# Nanobody design against an Smr domain

A histidine on a helix, with a glutamate one turn before it and an arginine one turn after, marks this site on an Smr domain-containing protein from a Planctomycetota bacterium. The binder was a 113-residue nanobody, mutated by a script. All structures and outcomes came from computation, and none was measured in an assay.

Target sequence: MANSPSPARRVDLHGLPPHQALRRLEQELHACRVRGEPGLLAITGRGWGNLEQEPILRRKVEAWLRGPRGKALGVGHVTLEHKGGALGIQLKTPG

Starting nanobody: EVQLVESGGGVVQPGGSLRLSCVASRISLSIQDIAWYRQTPGNQRDWLATIFSSGTLYYADSVKGRFTVSRDNAKNTVYLQMNSLRPEDTALYYCRDLNSGYWGQGTLVTVSS

Folding the sequences together gives this model.
Amino acid sequence: MANSPSPARRVDLHGLPPHQALRRLEQELHACRVRGEPGLLAITGRGWGNLEQEPILRRKVEAWLRGPRGKALGVGHVTLEHKGGALGIQLKTPG
Amino acid sequence: EVQLVESGGGVVQPGGSLRLSCVASRISLSIQDIAWYRQTPGNQRDWLATIFSSGTLYYADSVKGRFTVSRDNAKNTVYLQMNSLRPEDTALYYCRDLNSGYWGQGTLVTVSS
């Protein structure tokens, strides 16, 4: 019986204030970590429609992911996805 | 190498309470993220709760409101307080250091009338 591949976890952060977005992202990264999932896609929005929160949000989320909190949660690699409207987050596999 | 030792398991009646301990050696738990899991025969380990080094707490929906995680840095110990226990809480309970990936050996909890 073939195992289905794990679907990519997605979290939609667009439109949230940065502190709420980071709290939600932390929760979802933690969920990946405790379940052994390889990563997740964080939807931040691309700034189409000139929503000021979206460009600021992506920058803050990306910086947070690359900073000490992201590293502590096991973040290994972060890529821009969906023409910059999302961040692909790959977790390091624990031991 | 990191060693984690769980204790406090035992037999308890439904509705009862039990406190599990996870003591570490060779690392300080104050800088580690520690999670509790449980496993029933034939199943994978289920995550229950996590305490981050920051003190931030996360709980699985199945135990939220009944289980509480805490940390005592002076004793290098993380606790799982389990209240309102049910027969389906019968399992082998493990702590895990999420930073290293190491597991404890487990402590058995049996909820039976």

Numbering runs sequentially along each chain rather than following an antibody scheme, and every mutation was in the binder.

In the starting model, binder Thr50, Phe52 and Tyr58 (CDR2) and Trp47 (framework) surrounded target His30. Binder Asp33 (CDR1) formed a salt bridge with target Arg33, and binder Leu98 (CDR3) lay against target Arg33 and Val34. Binder Tyr37 (framework) hydrogen-bonded to the backbone of target Val34. This design was the first running best.

## Variant 1

The variant with Asp33→Met, Tyr58→Phe and Ser100→Ala was predicted to be strongly detrimental. It could not be placed reliably on the target. Methionine removed the charge that paired with target Arg33, and phenylalanine lacked the hydroxyl that bonded to target Glu26. Binder Ser100, in CDR3, had only grazed target Gly95. Either polar loss could have mattered.

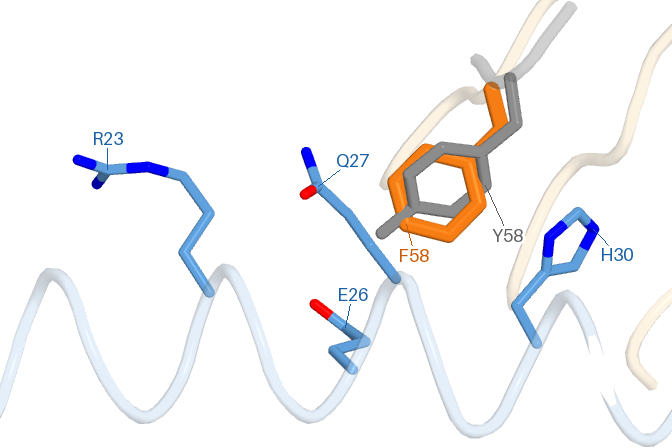
Tyr58→Phe near target Glu26, Gln27 and His30, with the old side chain gray, the new one orange and target residues blue. Each close-up shows one of several predicted models, with close polar atoms joined by dashes; the text follows the consensus of the predictions, so the two can differ.

## Variant 2

Prediction placed Phe52→Leu, Arg96→Lys and Leu98→Arg far below the running best. No dependable binding mode emerged. Binder Phe52 had rested against target Glu26, His30 and Leu73, while binder Arg96 (CDR3) was peripheral. Arginine at 98 would bring a positive charge beside target Arg33, a plausible problem that this combination did not isolate.

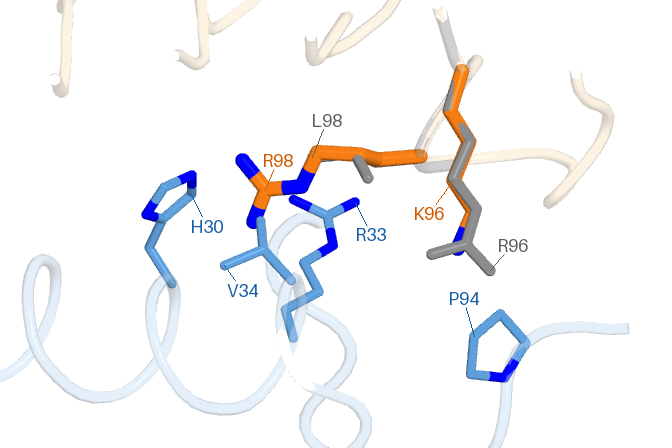
Leu98→Arg and Arg96→Lys, overlaid on the earlier pose, near target Arg33, Val34 and Pro94.

## Variant 3

The predicted binding call for Phe52→Tyr with Thr56→Asn was a gain. Tyrosine kept the ring's contact with target His30 and Leu73 and added hydrogen bonds to His30 and Arg33, probably through its hydroxyl. Binder Asn56 (CDR2) only brushed target Glu26 and Arg69. Elsewhere, binder Asn99 (CDR3) gained a backbone hydrogen bond with target Gly95, while two packing contacts lapsed. Both mutations entered the running best.

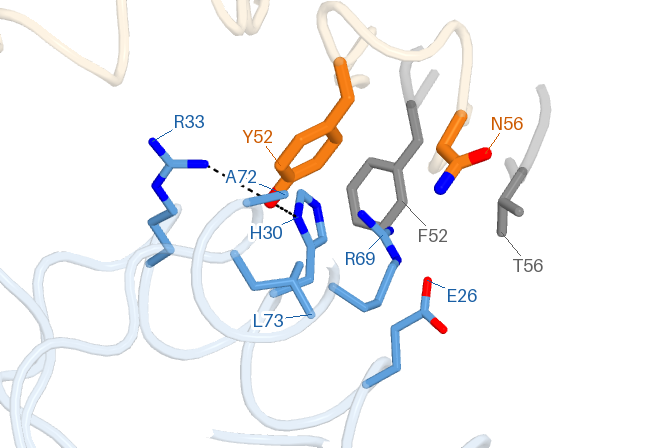
Phe52→Tyr and Thr56→Asn near target Glu26, His30, Arg33 and Arg69.

## Variant 4

With Asn99→Ile in place, the binder was expected to bind much worse. The backbone bond to target Gly95 disappeared, and target Arg33 lost its hydrogen bond with binder Tyr52 and its packing with binder Asp33. Isoleucine has the same backbone groups as asparagine, so the effect was probably indirect: its branched side chain may have reshaped CDR3.

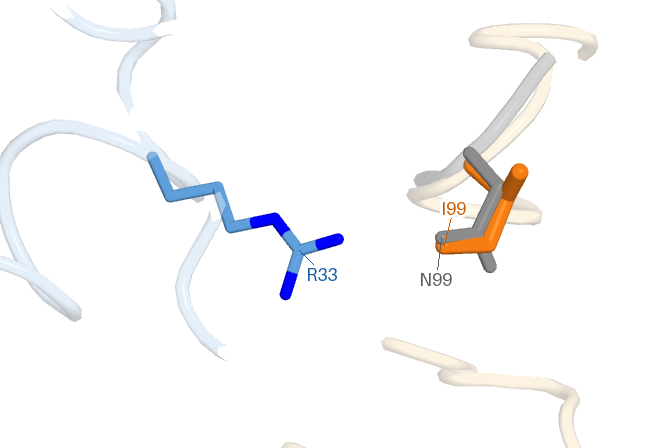
Asn99→Ile beside target Arg33.

## Variant 5

Tyr52→Leu underperformed the running best in the prediction. Leucine lay against target Glu26 and Leu73 but gave up the packing with His30 and the hydrogen bonds to His30 and Arg33. A purely nonpolar side chain apparently had too little to offer these polar neighbors.

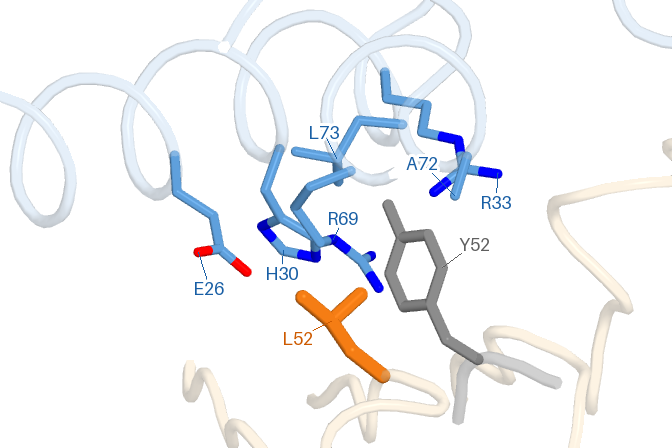
Tyr52→Leu near target Glu26, His30, Arg33 and Leu73.

## Variant 6

Introducing Tyr52→Leu and Asn99→Ile together gave a steep decline in predicted binding. Binder Leu52 was left against target Glu26 alone, and binder Ile99 again lacked the backbone bond to target Gly95. Each mutation had been unfavorable alone, and a regained contact between binder Tyr58 and target Gln27 did not rescue the pair.

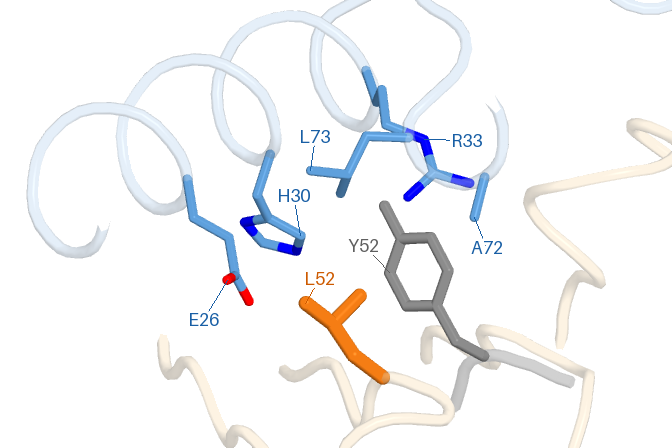
Tyr52→Leu near target Glu26, His30 and Leu73.

## Variant 7

The computed verdict on Tyr58→Ser with Asn99→Gln was a severe setback. The complex could not be modelled with confidence. Binder Tyr58 had covered target Glu26 and His30 and hydrogen-bonded to Glu26 and Arg69, and serine was probably too short to do the same. Lengthening binder residue 99 may also have disturbed the loop beside target Gly95.

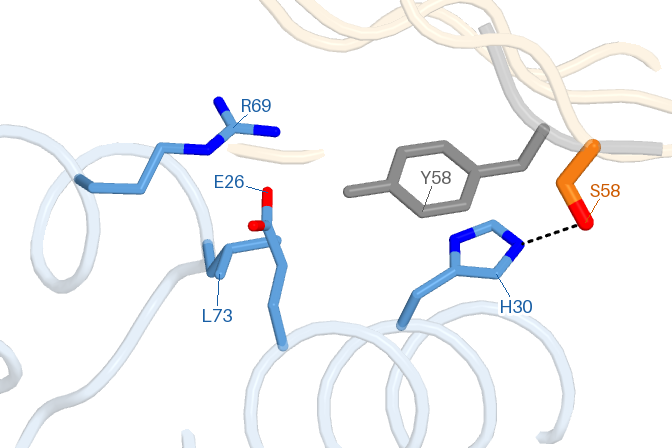
Tyr58→Ser near target Glu26, His30 and Arg69.

## Variant 8

Asn56→Gln came out level with the running best in the prediction. Both amides only skimmed target Glu26 and Arg69, so the extra methylene found no new interaction at this edge. Asparagine was retained.

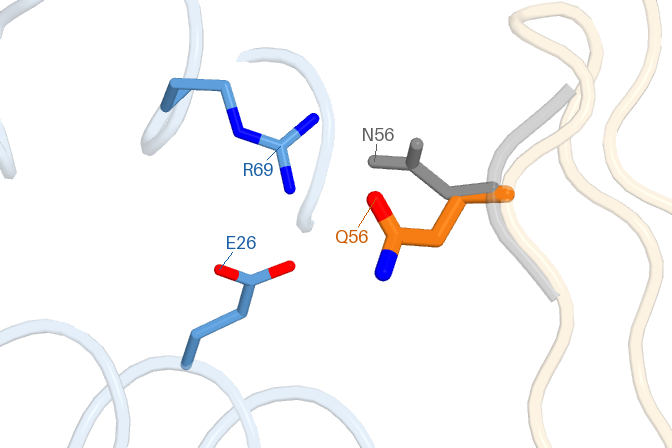
Asn56→Gln near target Glu26 and Arg69.

## Variant 9

For Thr50→Val with Arg96→Tyr, the predicted call was a large loss. The binder's placement became uncertain. Valine matches threonine in shape but lacks the hydroxyl, so the hydrogen bond to target His30 was a likely casualty. Binder Arg96 had hardly reached target Val34, although putting a ring in its place could also have contributed.

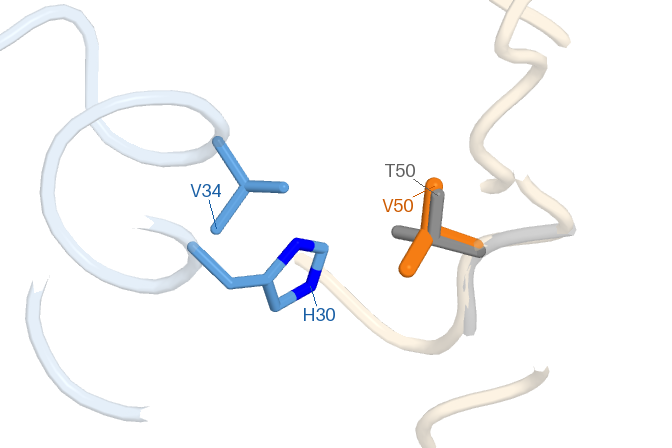
Thr50→Val, overlaid on the earlier pose, near target His30 and Val34.

## Variant 10

Carrying Tyr58→Ser and Gly101→Met, the binder was predicted to bind far more weakly. Again no reliable complex emerged. Serine removed the ring over target Glu26 and His30, while methionine added bulk to a flexible CDR3 position at the fringe of target Pro94. The recurrence cast suspicion on Ser58, though it was never tested alone.

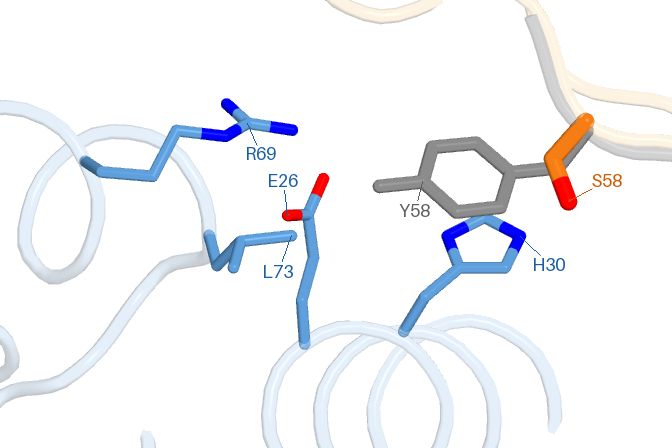
Tyr58→Ser, overlaid on the earlier pose, near target Glu26, His30 and Arg69.

## Variant 11

Assessed alone, Thr50→Gln fell far short of the running best in predicted binding. The model settled on no trustworthy arrangement. Binder Thr50 had both touched and hydrogen-bonded to target His30. Glutamine can also form hydrogen bonds, but it is longer, suggesting that this position needed a polar group at short reach.

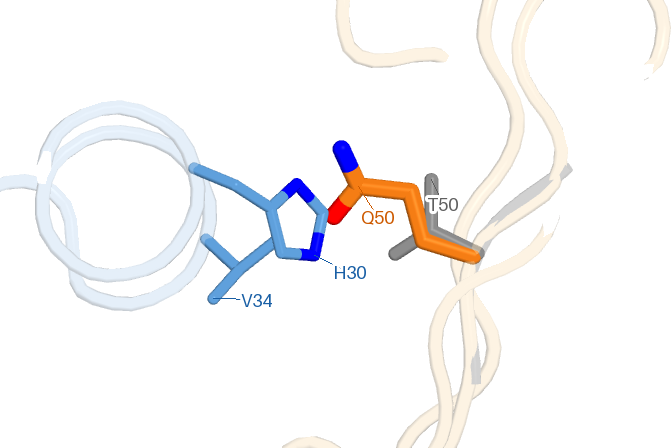
Thr50→Gln, overlaid on the earlier pose, near target His30 and Val34.

## Variant 12

Introducing Ile31→Thr, Tyr52→Glu and Ser100→Asp improved predicted binding. Binder residue 52 traded its contacts with target His30, Arg33 and Leu73 for a salt bridge with target Arg69. Binder residue 31 (CDR1) made no consistent contact in either form, and residue 100 stayed marginal beside target Pro94 and Gly95. The salt bridge was the most visible explanation, but it was not isolated.

Binder Leu98 regained target Val34, while binder Asn99 lost its backbone bond to target Gly95, so that bond alone was unlikely to explain variant 4. All three mutations joined the running best.

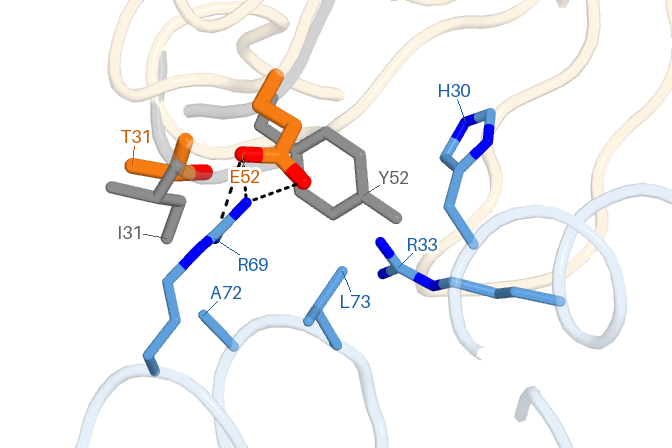
Tyr52→Glu and Ile31→Thr, shown with target His30, Arg33, Arg69 and Leu73.

## Variant 13

The combination of Asn56→Ser, Tyr58→Phe and Asn99→Leu was predicted to be highly detrimental. Phenylalanine lay against target Glu26 and His30 but lost tyrosine's hydrogen bond to target Arg69. Binder residues 56 and 99 touched the target only lightly before and after. The contacts did not account for so large a drop, though a hydrophobic residue at 99 had fared badly before.

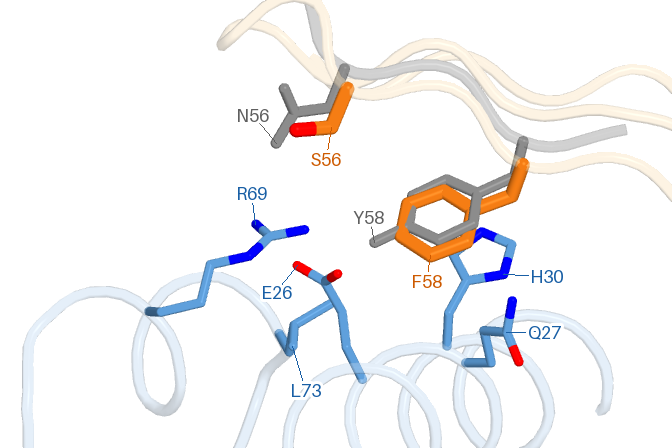
Tyr58→Phe and Asn56→Ser near target Glu26, His30 and Arg69.

## Variant 14

Prediction placed Tyr58→Trp above the running best. Tyrosine had touched target His30 and hydrogen-bonded to Arg69, whereas the larger indole spread across Glu26, Gln27 and His30. Broader coverage of the helix apparently outweighed the lost hydrogen bond. This variant became the running best.

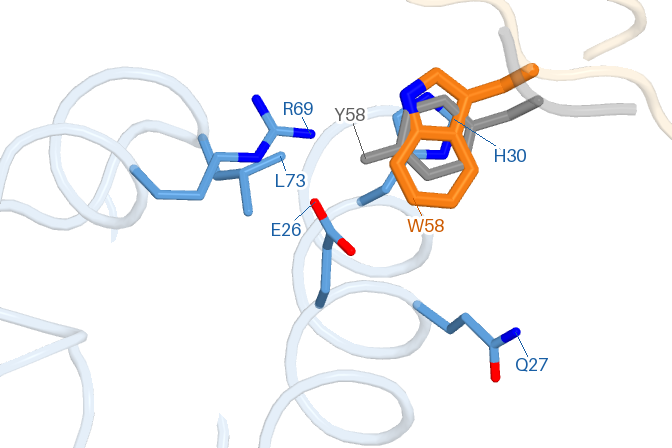
Tyr58→Trp near target Glu26, Gln27, His30 and Arg69.

## Variant 15

The computed call for Asp33→Gly, Glu52→Thr and Trp58→Phe was a heavy loss. No convincing complex was obtained. The mutations removed the acidic partners of target Arg33 and Arg69 and shrank the ring over target Glu26, Gln27 and His30. Their separate costs could not be told apart.

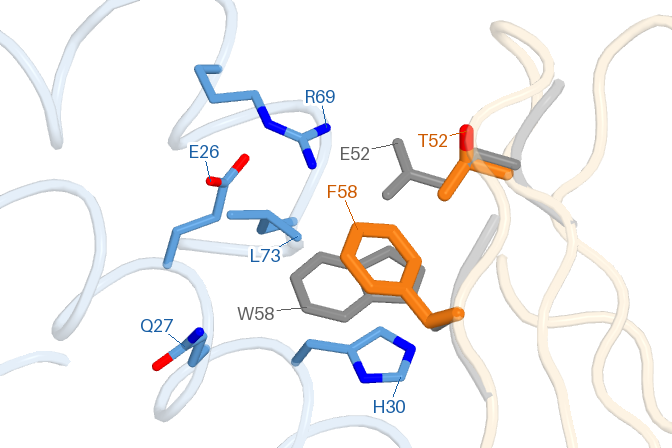
Trp58→Phe and Glu52→Thr, overlaid on the earlier pose, near target Glu26, Gln27, His30 and Arg69.

## Variant 16

With Leu98→Arg alone, the binder was expected to bind much worse. It could no longer be positioned reliably. Leucine had rested against target Arg33, whose long side chain offers a nonpolar stem. A second arginine there probably brought charge repulsion and crowding, which could also explain variant 2.

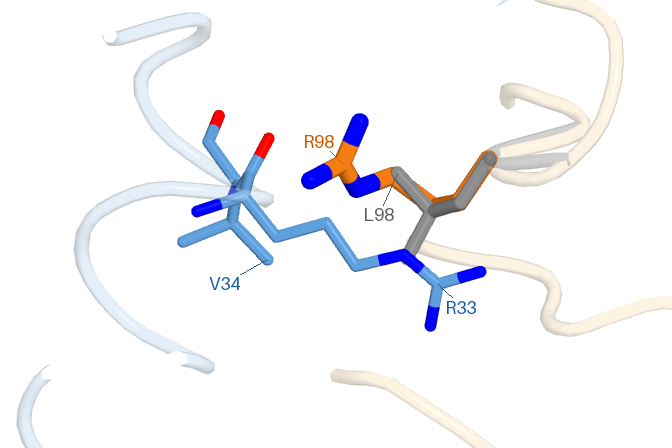
Leu98→Arg, overlaid on the earlier pose, near target Arg33 and Val34.

## Variant 17

The binder with Asp33→Asn, Arg96→Leu and Asp100→Ala badly underperformed the running best in the prediction. Its binding mode was unresolved. Asparagine kept aspartate's shape but not the charge for the salt bridge with target Arg33, making it a plausible cause. However, binder Arg96, which had grazed target Pro94, and binder Asp100, whose backbone had bonded to target Gly95, changed too.

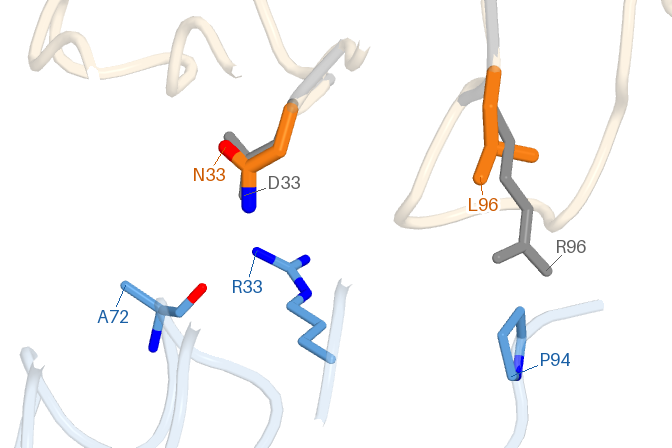
Asp33→Asn and Arg96→Leu, overlaid on the earlier pose, near target Arg33, Ala72 and Pro94.

## Variant 18

Introducing Asp100→Leu brought no real shift in predicted binding. Leucine only brushed target Pro94 and Gly95, and the backbone hydrogen bond with Gly95 passed from binder residue 100 to Asn99. The loop apparently kept its hold through the neighboring residue. Aspartate stayed.

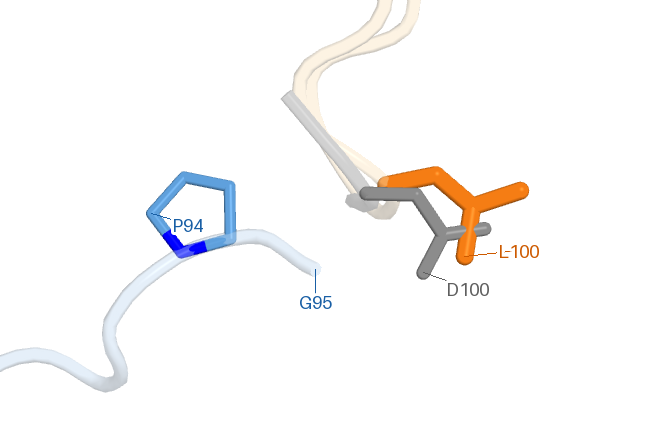
Asp100→Leu near target Pro94 and Gly95.

## Variant 19

The computed verdict on Asp100→Thr was that it mattered little. Threonine also made only glancing contact with target Pro94 and Gly95, and binder Asn99 again took over the backbone bond. Acidic, hydrophobic and small polar side chains thus all seemed tolerated here. The running best was unchanged.

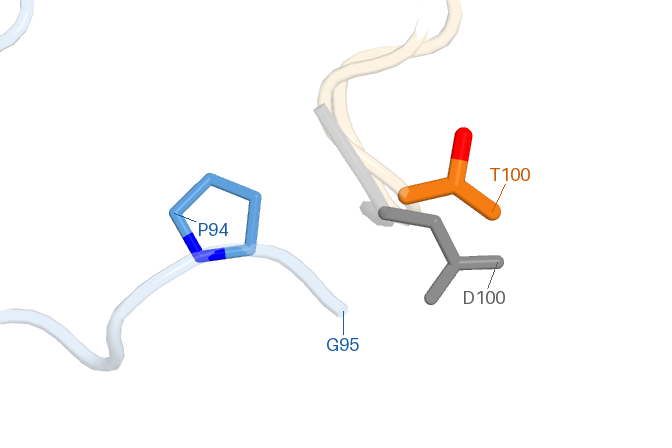
Asp100→Thr near target Pro94 and Gly95.

## The best design

Variant 14 was the best overall, with a confidently modelled interface and far better predicted binding than the start. It differed from the start by Ile31→Thr, Phe52→Glu, Thr56→Asn, Tyr58→Trp and Ser100→Asp.

Final sequence: EVQLVESGGGVVQPGGSLRLSCVASRISLSTQDIAWYRQTPGNQRDWLATIESSGNLWYADSVKGRFTVSRDNAKNTVYLQMNSLRPEDTALYYCRDLNDGYWGQGTLVTVSS

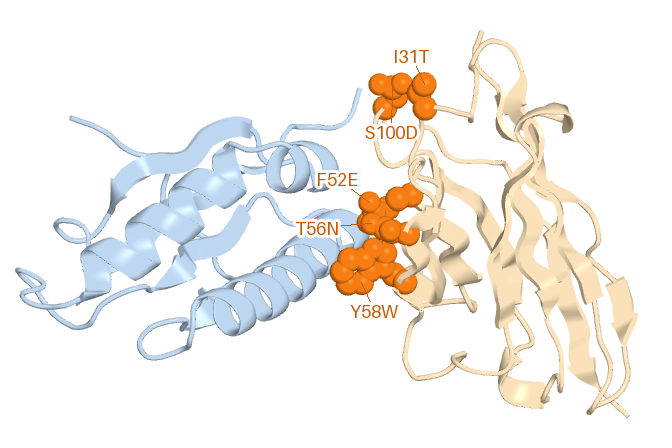
The final complex, with the target pale blue, the binder pale orange and side chains that differ from the start as orange spheres.

## What the target wants

Around target His30, the predictions favored a short hydrogen-bonding threonine at binder position 50 and a broad aromatic at 58, where tryptophan did best. Binder Trp47 and Tyr37 contacted target Val34 in the final model but were never varied.

The predictions also favored an acid facing each of two target arginines: binder Asp33 for Arg33 and binder Glu52 for Arg69. Both were tested only in combinations. Tyrosine offered another polar solution at 52, whereas leucine did worse.

In CDR3, they favored nonpolar Leu98 against target Arg33, and keeping Asn99, since every variant that replaced it fell sharply. Binder positions 56 and 100 tolerated the single mutations tried. The clearest things to avoid were a positive charge at 98, a long side chain at 50 and a branched hydrophobic one at 99; variants that neutralized 33 or shrank 58 were also consistently disfavored.